# Fitting a nanobody to a DUF559 protein

Our target is a DUF559 domain-containing protein from Actinomycetes, possibly just one domain of it. The site is a largely hydrophobic surface of helices and strands, with a few polar groups among them.

Here is the target: MHVQARVVDERGVVLARVDFLFDQGVIGEFDGRVKYSSHLRPGETSADVVFREKLREDALREAGWIVIRWTWAVLAHPDRLIQRIRRALDEAHRQQRPSRLWVPAA

And here is our starting nanobody: QVQLVEYGGGSVQAGGYLRLSCVASGSIDYFIYVGWYRQAPGKERELVASITAGGTTGYADSVKGRFTISRDNAKNTVYLQMNSLKPEDTAVYYCAAIDPRSLSYSYWGQGTQVTVSS

Computed backbone of the complex, before any changes:
């Protein structure tokens, strides 16, 4: 598992910095509700943040990554998070995908 | 096997402070997640504060602005600083962790009692 990794495309262009990355092709994002309301850019609404996050997530999936998010409610029962991670790793293993590219945090 | 041990519990008056420590037997910089939980008598255990390997933190609404979770990787320790304590914070506090190298089950400490009197 790698933290704060940068996912890149085949040209080396950074697509996203992610919370967690497993070499097997899984990205994990810790989804705190405050994160969405506190990540507004100048002139941006909460709906704009949701759309921007959707585009980012779509780009990661198009690059071959399985993206899971876990919430406060899931963390109330941490073994449920373990099961989600295991299912995602199993799914990543079953996929026939091109190389999933990433580099360490800067 | 990872072992977690909580320290720093005790009795304080309302408005006081305590700092809890969760000491791990191994390196904590590999843990995906470390969380502080609490359970008061007759109540379900609840998540109080969390910290990820990447440093992202979260808090229950009931403790926001009063509690701070932090991590010291060199000491294999996760802290919970509890300020402005209230009688409703009285509970047994547990730490729990997820190790990505062993995804069979989460690891839990034995708990430390916190008692806040008015």
């Amino acid at each position: 598992m790698h933290v704060q990794a940068r996912v890149v495309d085949e040209r080396g262009v950074v697509l996203a910095r992610v919370d967690f990355l497993f070499d097997q092709g899984v990205i994990g994002e810790f989804d705190g509700r405050v994160k969405y309301s506190s990540h507004l850019r100048p002139g941006e609404t909460s709906a704009d943040v949701v759309f921007r996050e959707k585009l980012r997530e779509d780009a990661l999936r198009e690059a071959g990554w399985i993206v899971i998010r876990w919430t406060w409610a899931v963390l109330a029962h941490p073994d449920r998070l373990i099961q989600r991670i295991r299912r995602a790793l199993d799914e990543a293993h079953r996929q026939q995908r091109p190389s999933r590219l990433w580099v360490p945090a800067a | 096997q990872v072992q977690l041990v909580e320290y720093g519990g005790g009795s304080v008056q309302a408005g006081g402070y305590l700092r809890l420590s969760c000491v791990a037997s191994g390196s904590i910089d590999y843990f995906i997640y470390v969380g502080w939980y609490r359970q008061a008598p007759g109540k379900e255990r609840e998540l109080v504060a969390s910290i990820t390997a990447g440093g992202t933190t979260g808090y229950a609404d009931s403790v926001k602005g009063r509690f701070t979770i932090s991590r010291d990787n060199a000491k294999n320790t996760v802290y919970l600083q509890m300020n402005s304590l209230k009688p409703e914070d009285t509970a047994v506090y547990y730490c729990a962790a997820i190790d990505p190298r062993s995804l069979s089950y989460s690891y839990w400490g034995q708990g430390t009692q916190v008692t806040v009197s008015s």

We number each chain sequentially, without an antibody scheme, and every mutation belongs to the binder. The complexes are models and the binding outcomes are predictions drawn from them; nothing is measured. Each round modifies the best design so far, the incumbent.

## Round 1

We begin with P100Y, L103F and Y105K, and the complex is predicted to be about as tight as before. F103 adds target F22 and I85, plus a backbone hydrogen bond to target R86, while Y100 lets go of that same F22. Position 105 stays peripheral. Perhaps gains and losses cancel; we keep the starting design.

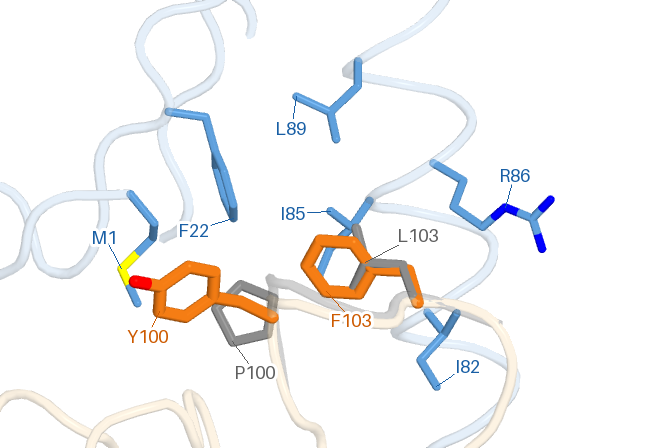
L103F and P100Y near target M1, F22 and R86, with old side chains gray, new ones orange and target residues blue. Only one of the repeated predictions is pictured each time, with dashes for its possible hydrogen bonds; only those that persist from model to model count as bonds in the text.

## Round 2

With Y33F, G58N and P100G, the predicted hold tightens. N58 rests against target F30 and W72, filling space that glycine probably left empty. F33 keeps target L75, while G100 withdraws from target M1 and F22. We cannot separate their contributions, and all three go forward.

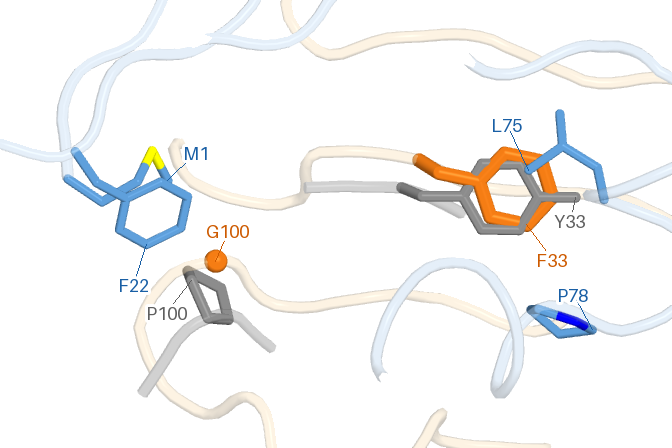
Y33F and P100G with target M1, F22 and L75.

## Round 3

The F33L, S50G and L103P variant shows poorer predicted binding. L33 still meets target L75, and G50 has little contact. Proline lacks a backbone NH, which plausibly explains the lost hydrogen bond from position 103 to target R86. Binder S106 also loses its backbone bond to target D79.

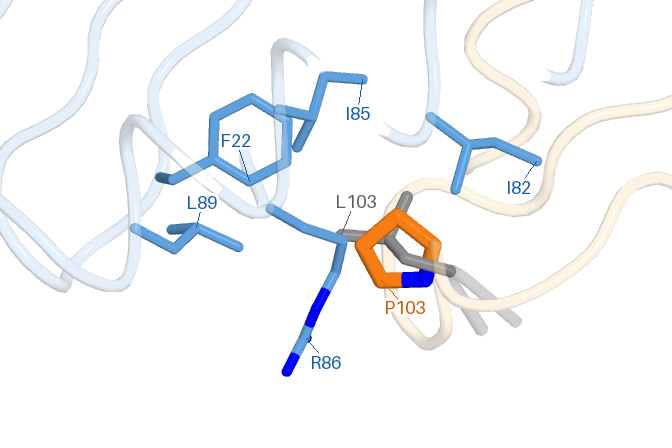
L103P with target F22, I85 and R86.

## Round 4

Next come Y30R and G54Q, whose modelled complex is about as tight as the incumbent's. Q54 reaches target V3, Q4 and F20 and bonds to the backbone of target D19, but R30 largely releases target M1. The new contacts bring no net gain, so the incumbent stays.

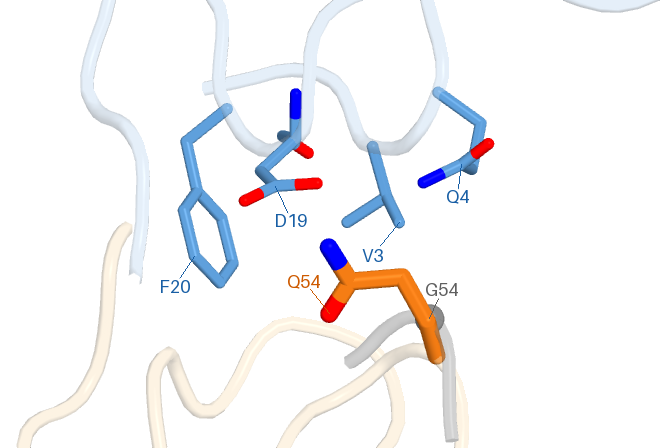
G54Q with target V3, Q4, D19 and F20.

## Round 5

Given D29F, S104Y and Y105T, the hold is expected to stay much the same. F29 settles against target V3, while positions 104 and 105 still only graze the helix around target I82, suggesting they contribute little. We keep none of these.

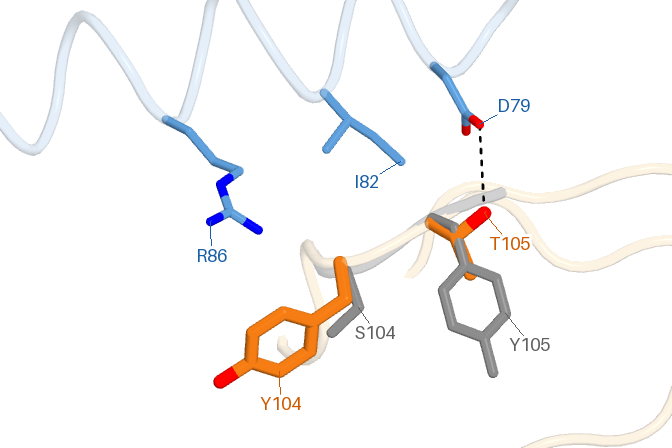
Y105T and S104Y with target D79, I82 and R86.

## Round 6

The A53G, G54P, R101N and Y105G variant shows better computed binding. P54 lays its ring against target V3, Q4, D19 and F20. N101 hydrogen-bonds to the backbone of target M1, where arginine had no steady partner. Both new glycines make little contact, though they may help their loops settle. This becomes the incumbent.

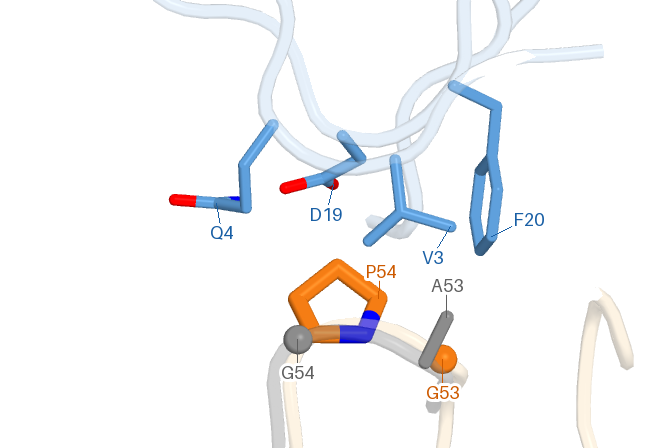
G54P and A53G with target V3, Q4, D19 and F20.

## Round 7

Now take N101T and L103I: the complex is predicted to be less tight. I103 keeps the backbone bond to target R86 and adds hydrophobic contact with target F22, I82 and I85. But T101 loses the bond to target M1, a loss that may outweigh the extra packing.

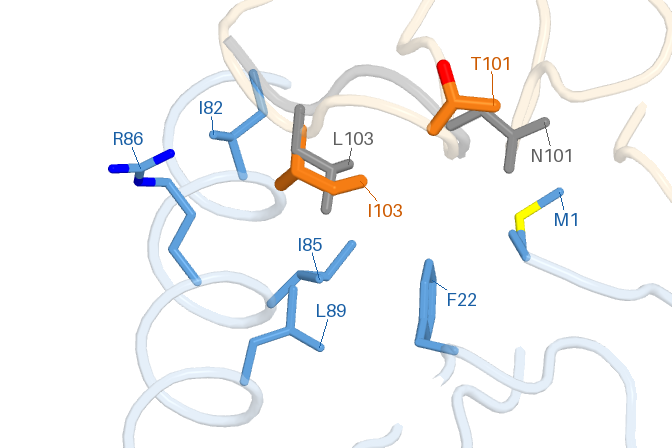
L103I and N101T with target M1, F22, I82 and I85.

## Round 8

With F33W and G100D, the predicted hold loosens sharply. Beforehand, F33 sits against target L75 and P78, and G100 skims target M1 and F22. The variant cannot be placed reliably, so we have no new contacts to read. Crowding by tryptophan, or a charge beside a hydrophobic patch, remain guesses.

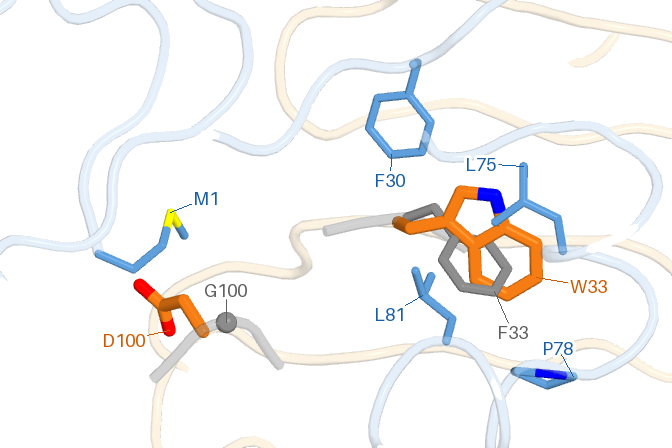
F33W and G100D with target M1, L75 and P78.

## Round 9

The I32W, P54Y and T56Q variant shows far poorer predicted binding. W32 reaches further, to target M1, L81 and I85, yet Y54 loses target D19 and Q56 leaves target F30. Binder F33, T52 and I98 also shed contacts, as though the larger side chains disturb the overall fit.

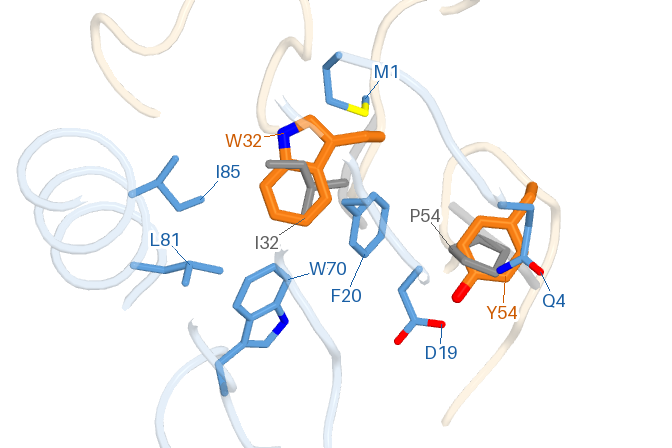
I32W and P54Y with target D19, F20, W70 and L81.

## Round 10

For Y30T and S50L, the modelled complex is tighter than the incumbent's. Serine only brushed target W72 and L75; leucine nestles against both, and against target F30. Position 30 hardly meets target M1 either way, so filling this hydrophobic patch is the likelier explanation. We carry both mutations forward.

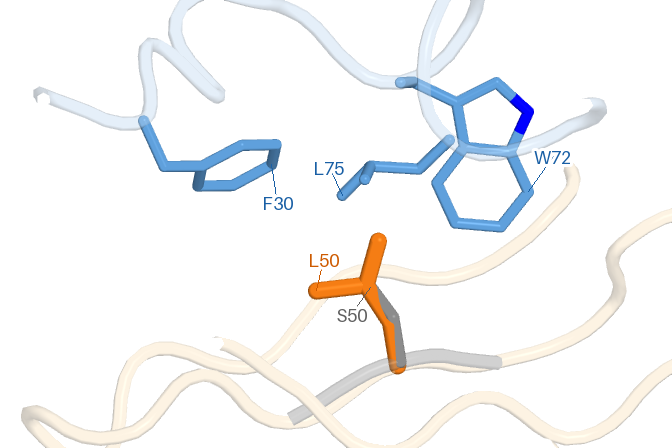
S50L with target F30, W72 and L75.

## Round 11

Put in G53P and S106N, and the hold is expected to loosen. Serine bonded to target D79 through both backbone and side chain; asparagine does neither. P53 gains target V3 and F20, but its neighbour P54 loses them, along with target D19. Either change could be responsible.

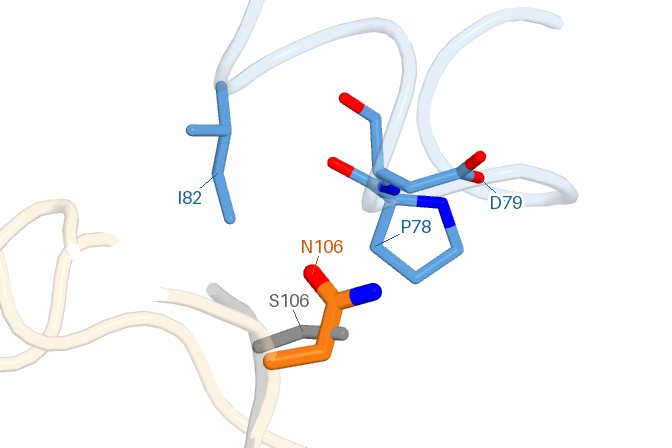
S106N with target P78, D79 and I82.

## Round 12

The F31W, T52I and L103P variant shows much poorer computed binding. W31 finds no steady partner. I52 adds target F20, while binder P54 loses target Q4 and D19. Proline at 103 again removes the bond to target R86, making it a recurring suspect, although other mutations accompany it both times.

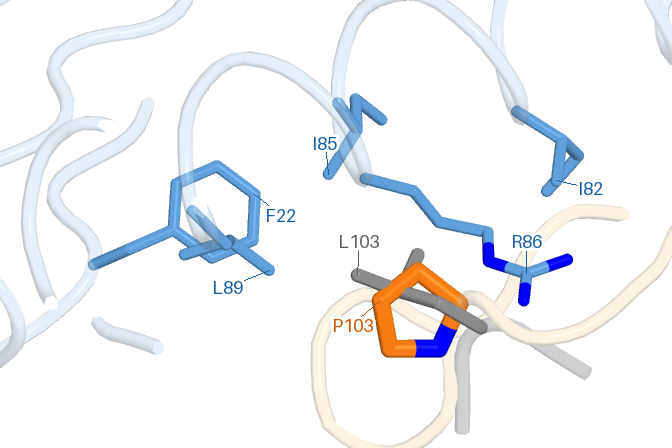
L103P with target I82, I85 and R86.

## Round 13

With T30V, G53A, T56I and N101Y, the complex is predicted to be far less tight. I56 slips off target F30, and A53 meets target F20 while binder P54 loses target D19. Y101 preserves the bond to target M1, and V30 stays marginal. These modest shifts don't fully explain so large a drop.

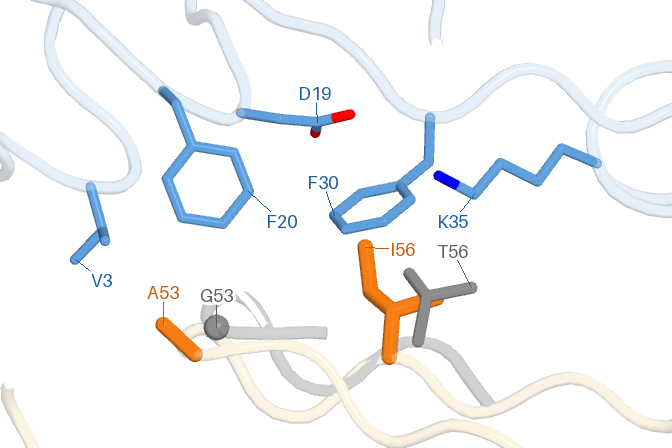
T56I and G53A with target D19, F20 and F30.

## Round 14

Given P54T, I98V and S106P, the predicted hold is about unchanged. T54 gives up target V3, and the shorter V98 gives up target P78. P106 trades the hydrogen bonds to target D79 for close contact with target D79 and I82, so packing may substitute for those bonds. The incumbent stays.

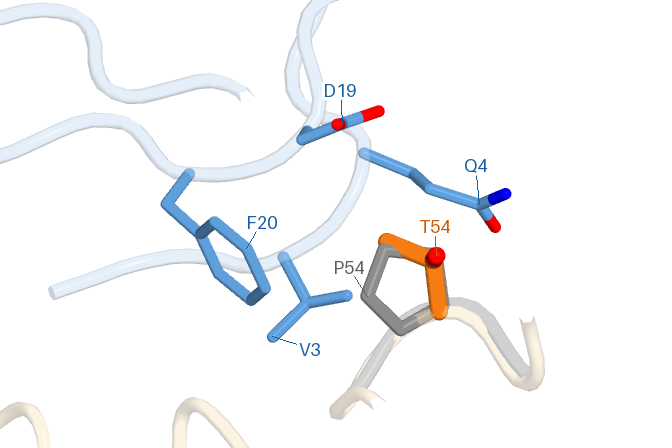
P54T with target V3, Q4, D19 and F20.

## Round 15

The L50D and G53Y variant shows poorer predicted binding. D50 keeps target W72 but loses target F30 and L75, and a carboxylate probably suits that oily patch badly. Y53 reaches target V3, Q4 and F20, while binder P54 once more loses contacts.

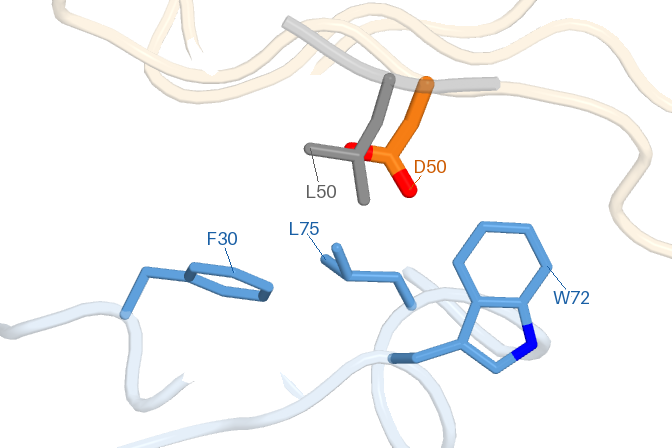
L50D with target F30, W72 and L75.

## Round 16

For F33Y, I98Y and L103R, the modelled complex is less tight than the incumbent's. Both tyrosines lose target P78, and R103 loses target I85 and the bond to target R86. Binder S106 also comes away from target P78 and D79, suggesting that CDR3 shifts on the helix.

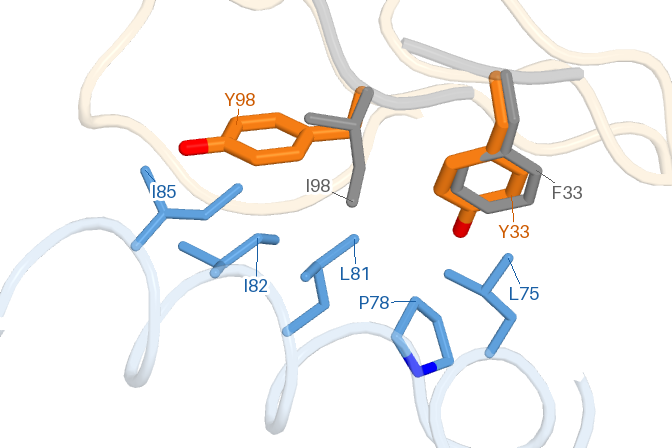
I98Y and F33Y with target L75, P78, I82 and I85.

## What this target wants

The best design comes from round 10, and is predicted to bind far better than the start, with a confidently modelled interface. It carries Y30T, Y33F, S50L, A53G, G54P, G58N, P100G, R101N and Y105G.

Here is its sequence: QVQLVEYGGGSVQAGGYLRLSCVASGSIDTFIFVGWYRQAPGKERELVALITGPGTTNYADSVKGRFTISRDNAKNTVYLQMNSLKPEDTAVYYCAAIDGNSLSGSYWGQGTQVTVSS

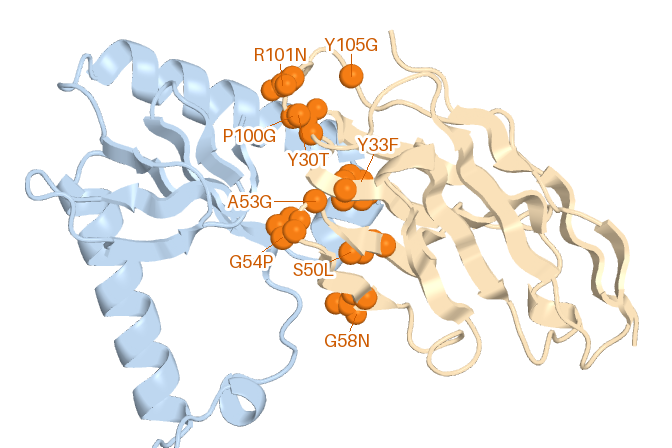
The final complex, target pale blue and binder pale orange, with side chains that differ from the start as orange spheres.

So what do the predictions favor? First, hydrophobic side chains that fit without crowding: binder L47 and L50 on target W72 and L75, F33 on target L75 and P78, I32 on target F20 and W70, and I98 on target L81 and I82. In CDR2, they favor compact residues, with glycine at 53, proline or perhaps threonine at 54, and threonines at 52 and 56 against target F30.

Second, they favor hydrogen bonds around that packing. Binder Y37, N58 and N101 reach the target's backbone at L75, G32 and M1, respectively. The backbone of binder L103 bonds to target R86, and S106 bonds to target D79, though a variant with proline at 106 does about as well.

They disfavor variants with charge at 50, proline at 103, or extra bulk at 32, 33, 53, 56 and 98. Because those mutations all arrive in combination, each warning is an inference. The broader pattern is to avoid buying new contacts at the cost of those the neighbours already make.